# A nanobody against a MOSC domain protein

An arginine projected from a strand of the target, a MOSC domain protein from Planctomycetes bacterium Pla133, and the starting nanobody gathered its CDR1 and CDR2 loops around it. CDR3 lay along another strand, while the framework met the target's C-terminal tail. All structures and outcomes here are predictions, with no affinity measurements behind them.

Target sequence: MGARLESIWIAARATAQPRQVEIARAIPGRGLEGDRYANGAGTFTPVPNPNGRDLTLVTAEAVEHLRAASGRDLAPGDLRRNLVVSGLYLRALVGAHLRIGTVLVRVTGTCPPCAHLDRLLELDSLTLLRRRGGVRAAILEGGELRDGAAIRIERAPAVLP

Starting nanobody: QVQLVETGGGLVQPGGSLKLSCAASGSTSSIYEMGWYRQAPGKQRELVATMTETYPFISEDSVKGRFTISRDNAKNTVYLQMNSLKPEDTAVYYCNALKRGFPAEYYWGQGTQVTVSS

Here is the predicted structure of the unmutated complex.
């Protein structure tokens, strides 16, 4: 009953259909390789993004809630978050460090629903996803993300000198 | 290449306050976050609080409302204000700075002792 990475989703452009992948390379300051590479930044930025918007997470439970509330047969990727996870209450984890396999992220804030998501889904996502819209995170330690990986809240230092 | 110097520890009575300070020097421009860990005798070092340039986080419910983290970015200095101190807050407090990477790089101060006792 532990927390898990259920699926990984990448979209090449802001309006492209998201696709599921089994493995993604997480790159500090950029996000997931092959994703809109810039989740708000260019192809290459020599200065890391201080706001920590490298990737986004949403729960599988939130996807099911939206599916039930909307009557729509939505895929997890339709919420356009990179990582679909289970066994976590993400809003309570803002500021926390999450370990996903070898990858370490810091949850940096909630992902606000927006008019863009509403237009893509033709729904009122702010109302339907209240408190369930997911979170954004900064990648602190890069590496490979694999679907099915266990997730833990890391309270001890990852590496001591 | 980052050096961290902690100050502000000491002996205080239960209910008292302390303010810890940690100044970073050296290669500071790529530090993503700074923070505080603590280690009580016989226990594992644990996260207390972290702060990016602008965004604070307090790790434990037991210290929320009592501890506040803040930062002076011009001085590369992070502070931990500790109020309503309890004997269970007794520990060595370590400053930490983190640079992101493959893997992340962690830098540590030497620690400052906080003792809460009558």
């Amino acid at each position: 009953m532990g927390a898990r990475l259920e699926s990984i989703w990448i979209a090449a452009r802001a309006t492209a259909q998201p696709r599921q992948v089994e493995i993604a390379r997480a790159i500090p300051g950029r996000g997931l390789e092959g994703d809109r590479y810039a989740n708000g930044a260019g192809t290459f930025t020599p200065v890391p993004n201080p706001n920590g918007r490298d990737l986004t997470l949403v729960t599988a439970e939130a996807v099911e809630h939206l599916r039930a509330a909307s009557g729509r047969d939505l895929a997890p990727g339709d919420l356009r978050r990179n990582l679909v996870v289970s066994g976590l209450y993400l809003r309570a984890l803002v500021g926390a460090h999450l370990r996903i396999g070898t990858v370490l992220v810091r949850v940096t804030g909630t992902c606000p629903p927006c008019a863009h998501l509403d237009r893509l889904l033709e729904l009122d996502s702010l109302t339907l996803l209240r408190r369930r819209g997911g979170v954004r995170a900064a990648i602190l330690e890069g590496g490979e993300l694999r679907d099915g990986a266990a997730i833990r809240i890391e309270r001890a230092p990852a590496v001591l000198p | 290449q980052v050096q961290l110097v902690e100050t502000g520890g000491g002996l205080v009575q239960p209910g008292g306050s302390l303010k810890l300070s940690c100044a970073a020097s050296g290669s500071t421009s790529s530090i993503y976050e700074m923070g505080w860990y603590r280690q009580a005798p016989g226990k594992q070092r644990e996260l207390v609080a972290t702060m990016t340039e602008t965004y604070p986080f307090i790790s434990e419910d037991s210290v929320k409302g009592r501890f506040t983290i803040s930062r002076d970015n011009a001085k590369n200095t992070v502070y931990l204000q500790m109020n309503s101190l309890k004997p269970e807050d007794t520990a060595v407090y370590y400053c930490n700075a983190l640079k992101r990477g493959f893997p992340a790089e962690y830098y540590w101060g030497q620690g400052t002792q906080v003792t809460v006792s009558s």

Numbering runs sequentially along each chain, without an antibody scheme. The arginine was target Arg106, which formed a salt bridge with binder Glu33 and a hydrogen bond with binder Thr50. Each mutant was compared with its parent, the best design up to that point.

## CDR3 and the strand around target Leu140

The R100Y mutant ranked far worse than the parent. Binder Arg100 had paired with target Asp54, hydrogen-bonded to the backbone of Ile139 and rested against Pro28 and Leu140. Tyrosine has no positive charge to offer the aspartate, a likely cost, though the mutant could not be placed reliably on the target.

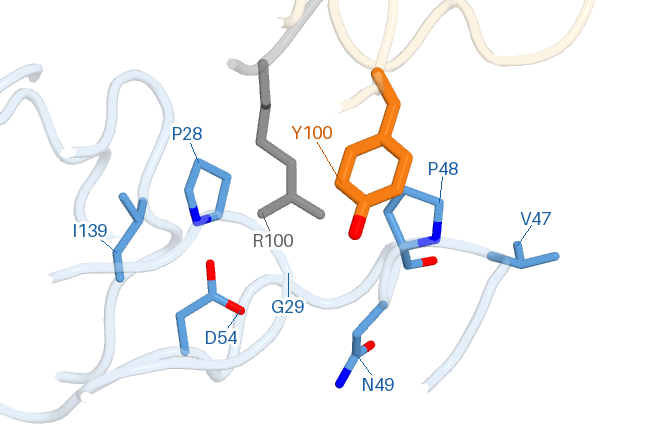
R100Y laid onto the parent's pose, with the old side chain gray, the new one orange and target residues, including Pro28, Asp54 and Ile139, blue. Only one of the repeated predictions is pictured each time, with dashes for its possible hydrogen bonds; a bond that most other predictions lack is treated as absent in the text.

With G101V, predicted affinity was far lower. The backbone of binder Gly101 had hydrogen-bonded to the backbones of target Leu140 and Gly142. So close an approach probably left little room for a branched side chain, and no dependable binding mode emerged.

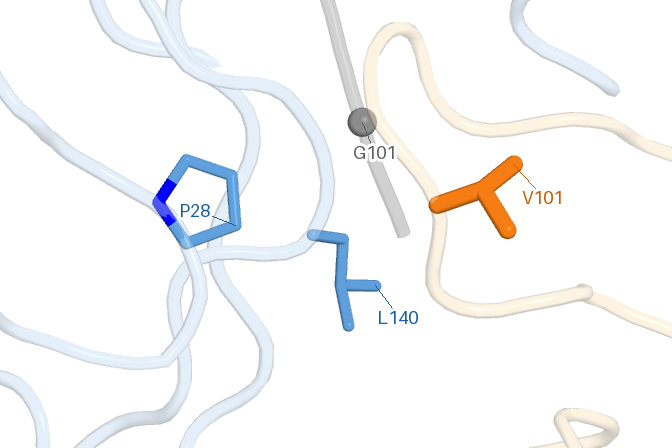
G101V laid onto the parent's pose, beside target Pro28 and Leu140.

R100I came out far behind in the prediction, and its placement was uncertain. Isoleucine offers hydrocarbon surface, as the stem of arginine does, but its side chain can make neither the salt bridge nor the hydrogen bond. Nonpolar bulk alone was apparently insufficient.

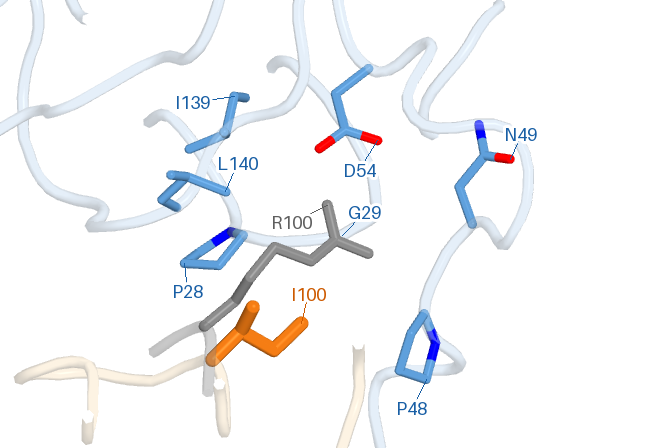
R100I among target Pro28, Asp54, Ile139 and Leu140.

P103I was a poorer predicted binder. Binder Pro103 had leaned on target Glu141, whereas isoleucine found no lasting partner. Binder Tyr106 picked up a hydrogen bond to Glu141, but the backbone bond between binder Leu47 and target Arg155 disappeared, suggesting that the disturbance reached the framework.

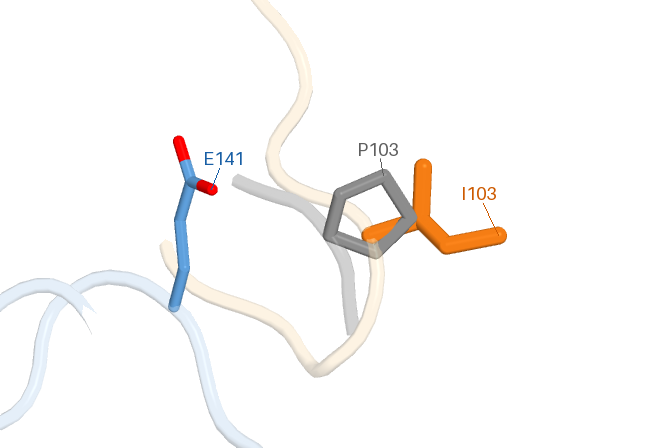
P103I next to target Glu141.

## CDR2 beside target Val94

Y55F ranked far worse, leaving no trustworthy model of the complex. Binder Tyr55 had touched target Val94 and used its backbone to hydrogen-bond with target Arg106. Phenylalanine could in principle do both, so these contacts do not explain why removing the hydroxyl cost so much.

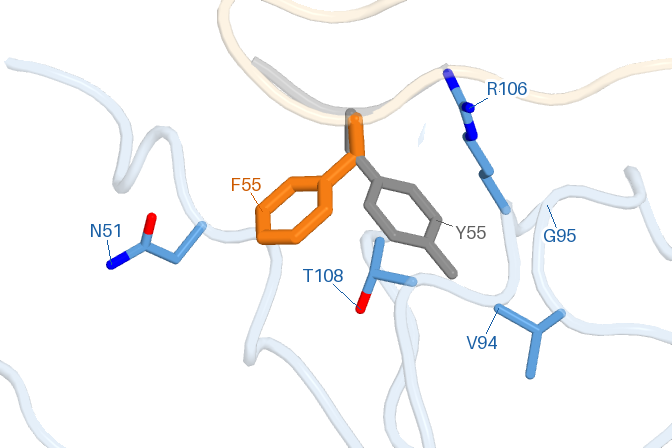
Y55F laid onto the parent's pose, near target Asn51, Val94 and Arg106.

## The tip and flanks of CDR3

R100N lowered the predicted affinity. Asparagine still reached target Pro28 but lost the arginine's links to Asp54, Ile139 and Leu140, as might be expected of a shorter, neutral side chain. The nanobody shifted, bringing its Tyr37 and Leu47 against target Arg106 and breaking the hydrogen bond from its Glu33 to target His97.

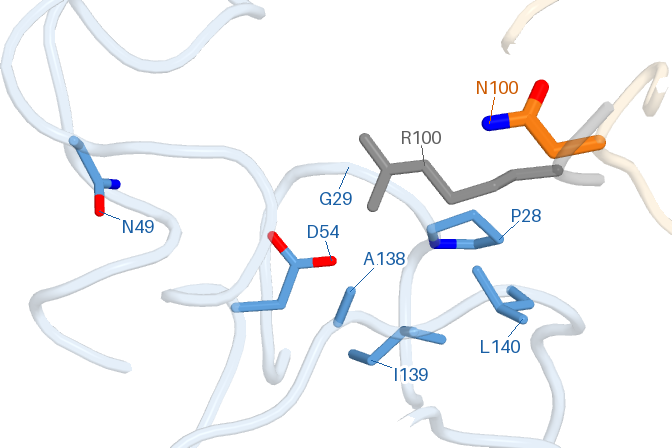
R100N with target Pro28, Asp54, Ile139 and Leu140.

Y106R was a far poorer predicted binder. The binder's Tyr106 had lain against Ala158 in the target's tail. A flexible, charged side chain may suit that small nonpolar surface less well than a ring, but the mutant's position was too uncertain to check.

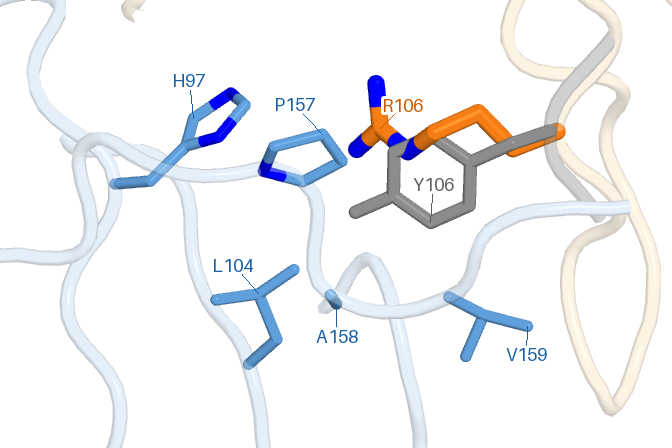
Y106R laid onto the parent's pose, near target Leu104, Pro157 and Ala158.

The prediction put L98N far behind the parent. Binder Leu98 had joined Tyr32 and Arg100 in covering the target's Leu140. No convincing complex was found, plausibly because a polar amide is a poor partner for that hydrophobic side chain.

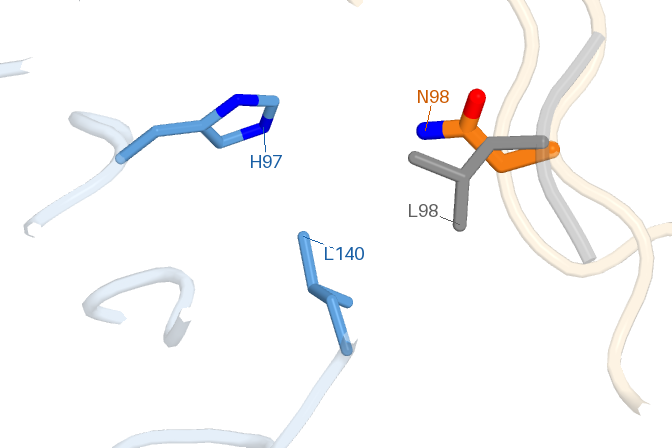
L98N laid onto the parent's pose, beside target His97 and Leu140.

P103S ranked far worse and had no well-defined position on the target. Like isoleucine, serine removed the ring that had met target Glu141. Since both a polar and a nonpolar replacement fell behind, proline's restraint on the backbone may have helped shape the loop.

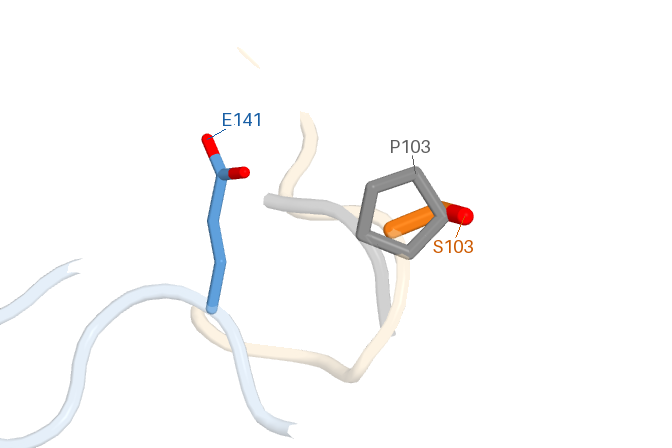
P103S next to target Glu141.

Predicted affinity was far lower for G101M, which could not be positioned with confidence. Methionine is unbranched and flexible, yet it fared as valine had. The simplest reading is that the backbone pairing with target Leu140 and Gly142 depended on glycine's small size or conformational freedom.

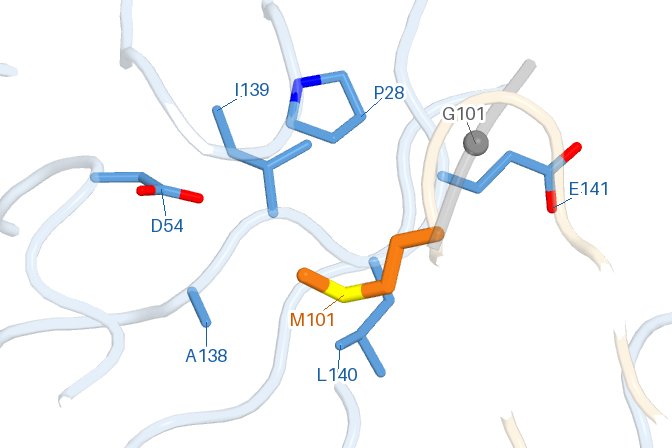
G101M laid onto the parent's pose, near target Pro28, Ile139, Leu140 and Glu141.

## The edge of CDR2

I58H ranked better and became the parent. Neither isoleucine nor histidine held a persistent contact with the target at this stage. Elsewhere, binder Tyr32 gained contact with target Arg106, and binder Phe102 with target Ile27. The benefit may therefore have been indirect, by a route the contacts do not reveal.

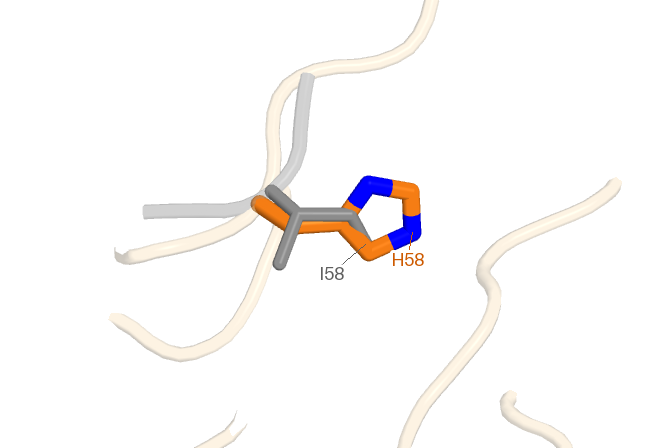
I58H, with no target residue near enough to be drawn.

## Contacts around target Pro28 and Arg106

F102Y came out far behind this parent in the prediction. Binder Phe102 had nestled among target Ile27, Pro28, Gly142 and Gly143. Tyrosine added a hydrogen bond to the backbone of target Ala26 but gave up Ile27, and binder Glu33 lost its bond to target His97. Accommodating the hydroxyl seems to have cost more than the new bond returned.

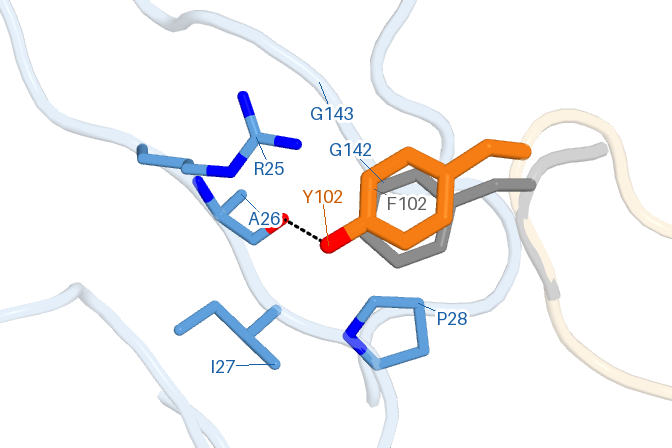
F102Y among target Ala26, Ile27, Pro28, Gly142 and Gly143.

T50I gave a far poorer predicted binder. The hydrogen bond from binder Thr50 to target Arg106 became simple packing, and binder Tyr32 let go of target Asn51 and Arg106. An arginine's charged head favors oxygen partners, so trading a hydroxyl for hydrocarbon probably left it less well satisfied.

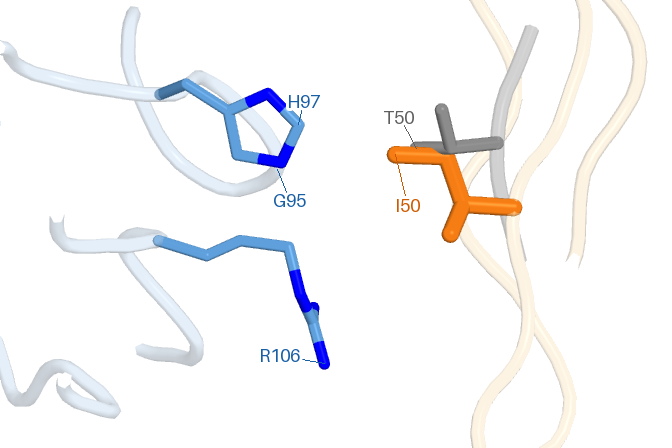
T50I beside target Gly95, His97 and Arg106.

## CDR3 facing the target's tail

Y106Q ranked far worse. In this parent, binder Tyr106 only grazed target Arg99, Leu104, Glu141 and Ala158, yet with glutamine no reliable complex emerged. Such light contacts hardly account for the loss; the ring may instead have supported CDR3 itself.

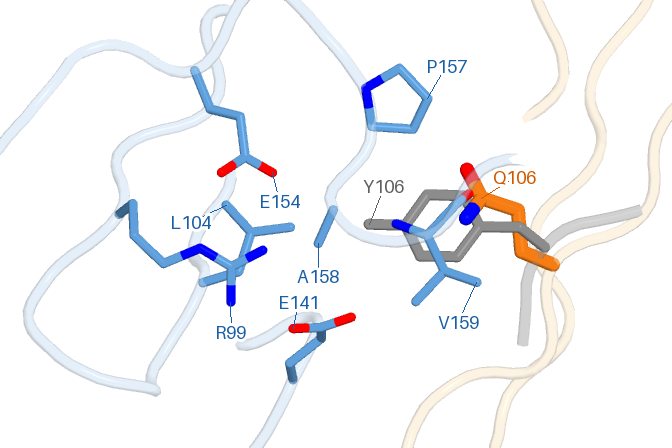
Y106Q laid onto the parent's pose, near target Arg99, Leu104, Glu141 and Ala158.

For Y106H, predicted affinity was far lower and the binding mode was unresolved. Histidine kept an aromatic ring at this lightly engaged position, but a smaller and more polar one. Size or hydrophobicity therefore seemed to matter beyond aromaticity alone.

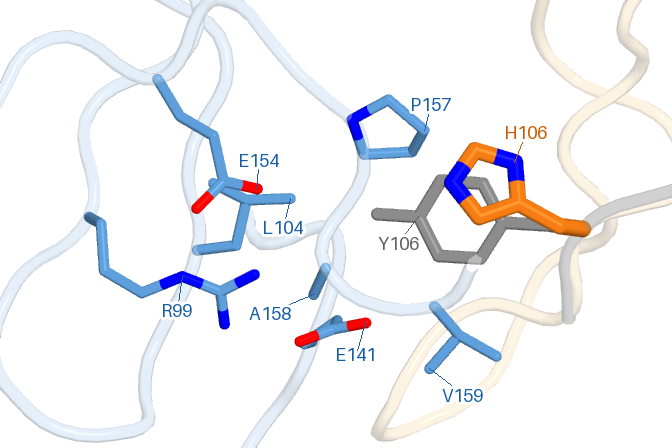
Y106H laid onto the parent's pose, near target Leu104, Glu141, Glu154 and Ala158.

## CDR2 alongside target Arg106

P56E came out ahead in the prediction and was carried forward with I58H. Binder Pro56 had merely brushed target Arg106, whereas Glu56 hydrogen-bonded to it through its backbone. Binder His58 now settled on target Gly95 and Ala96, and binder Arg45 reached target Leu160, although binder Tyr55 left target Val94 and contacts with target Asn51 were lost. The glutamate made no salt bridge, so the gain may have owed more to freeing the backbone from proline than to adding charge.

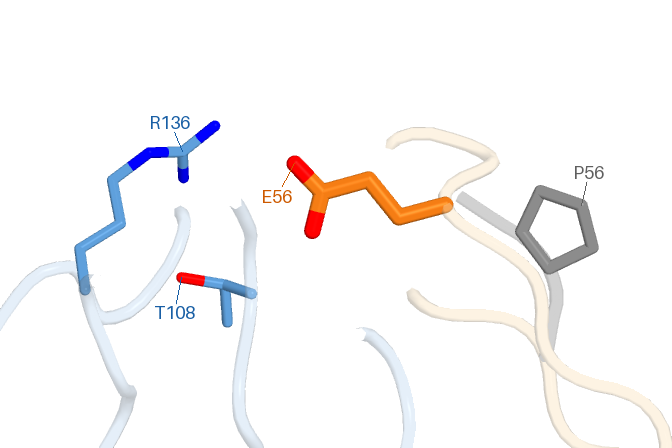
P56E, with the old binder laid onto the new pose, near target Thr108 and Arg136.

## The base of CDR3

Y106W ranked about level with the parent and was not kept. Binder Tyr106 had been skimming target Leu104 and Glu154, and tryptophan made firmer contact with Leu104. Set beside arginine, glutamine and histidine, this suggested that a large, mostly nonpolar ring sufficed, with little to gain from extra packing.

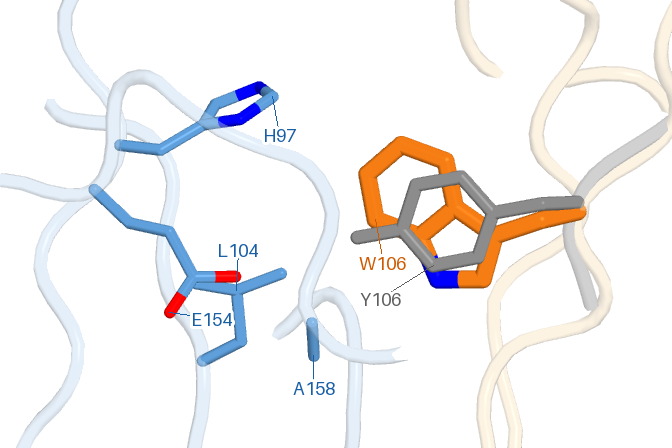
Y106W near target His97, Leu104, Glu154 and Ala158.

L98V was a poorer predicted binder than the parent. Valine preserved the hydrophobic character but no longer held contact with target Leu140, presumably because it is a carbon shorter. Binder Leu47 also came away from target Arg155. Together with L98N, this pointed to a need for both reach and a nonpolar surface.

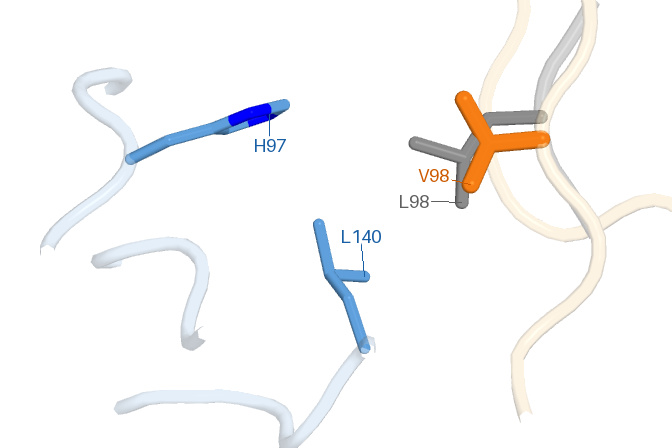
L98V beside target His97 and Leu140.

## The whole interface

The best design carried P56E and I58H. It ranked far better than the starting nanobody, and its interface was predicted with confidence.

Final nanobody: QVQLVETGGGLVQPGGSLKLSCAASGSTSSIYEMGWYRQAPGKQRELVATMTETYEFHSEDSVKGRFTISRDNAKNTVYLQMNSLKPEDTAVYYCNALKRGFPAEYYWGQGTQVTVSS

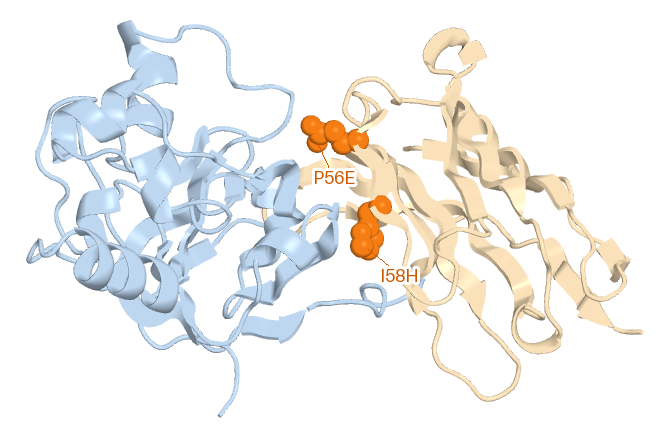
The final complex, with the target pale blue, the binder pale orange and the side chains from P56E and I58H as orange spheres.

The predictions favored a CDR3 closely fitted around target Leu140. On the binder, that meant a leucine's nonpolar reach at 98, arginine at 100 to pair with target Asp54, glycine at 101 for backbone pairing, phenylalanine at 102 against target Ile27 and Pro28, and proline at 103. Binder position 106 did best with tyrosine or tryptophan, despite its modest contacts.

Around target Arg106, the favored partners were polar: binder Glu33, Thr50 and the backbone of Glu56, with His58 lying on target Gly95 and Ala96. In the framework, Tyr37, Arg45 and Trp108 covered the target's proline-rich tail, while Leu47 and Glu60 held target Arg155, though no edit tested these positions or Glu33.

The predictions argued against removing the binder's charge at 100, adding bulk at 101, making 50 hydrophobic, or assuming that tyrosine and phenylalanine were interchangeable at 55 or 102. They favored keeping the established contacts and placing polar residues at 56 and 58, where CDR2 had scarcely engaged the target.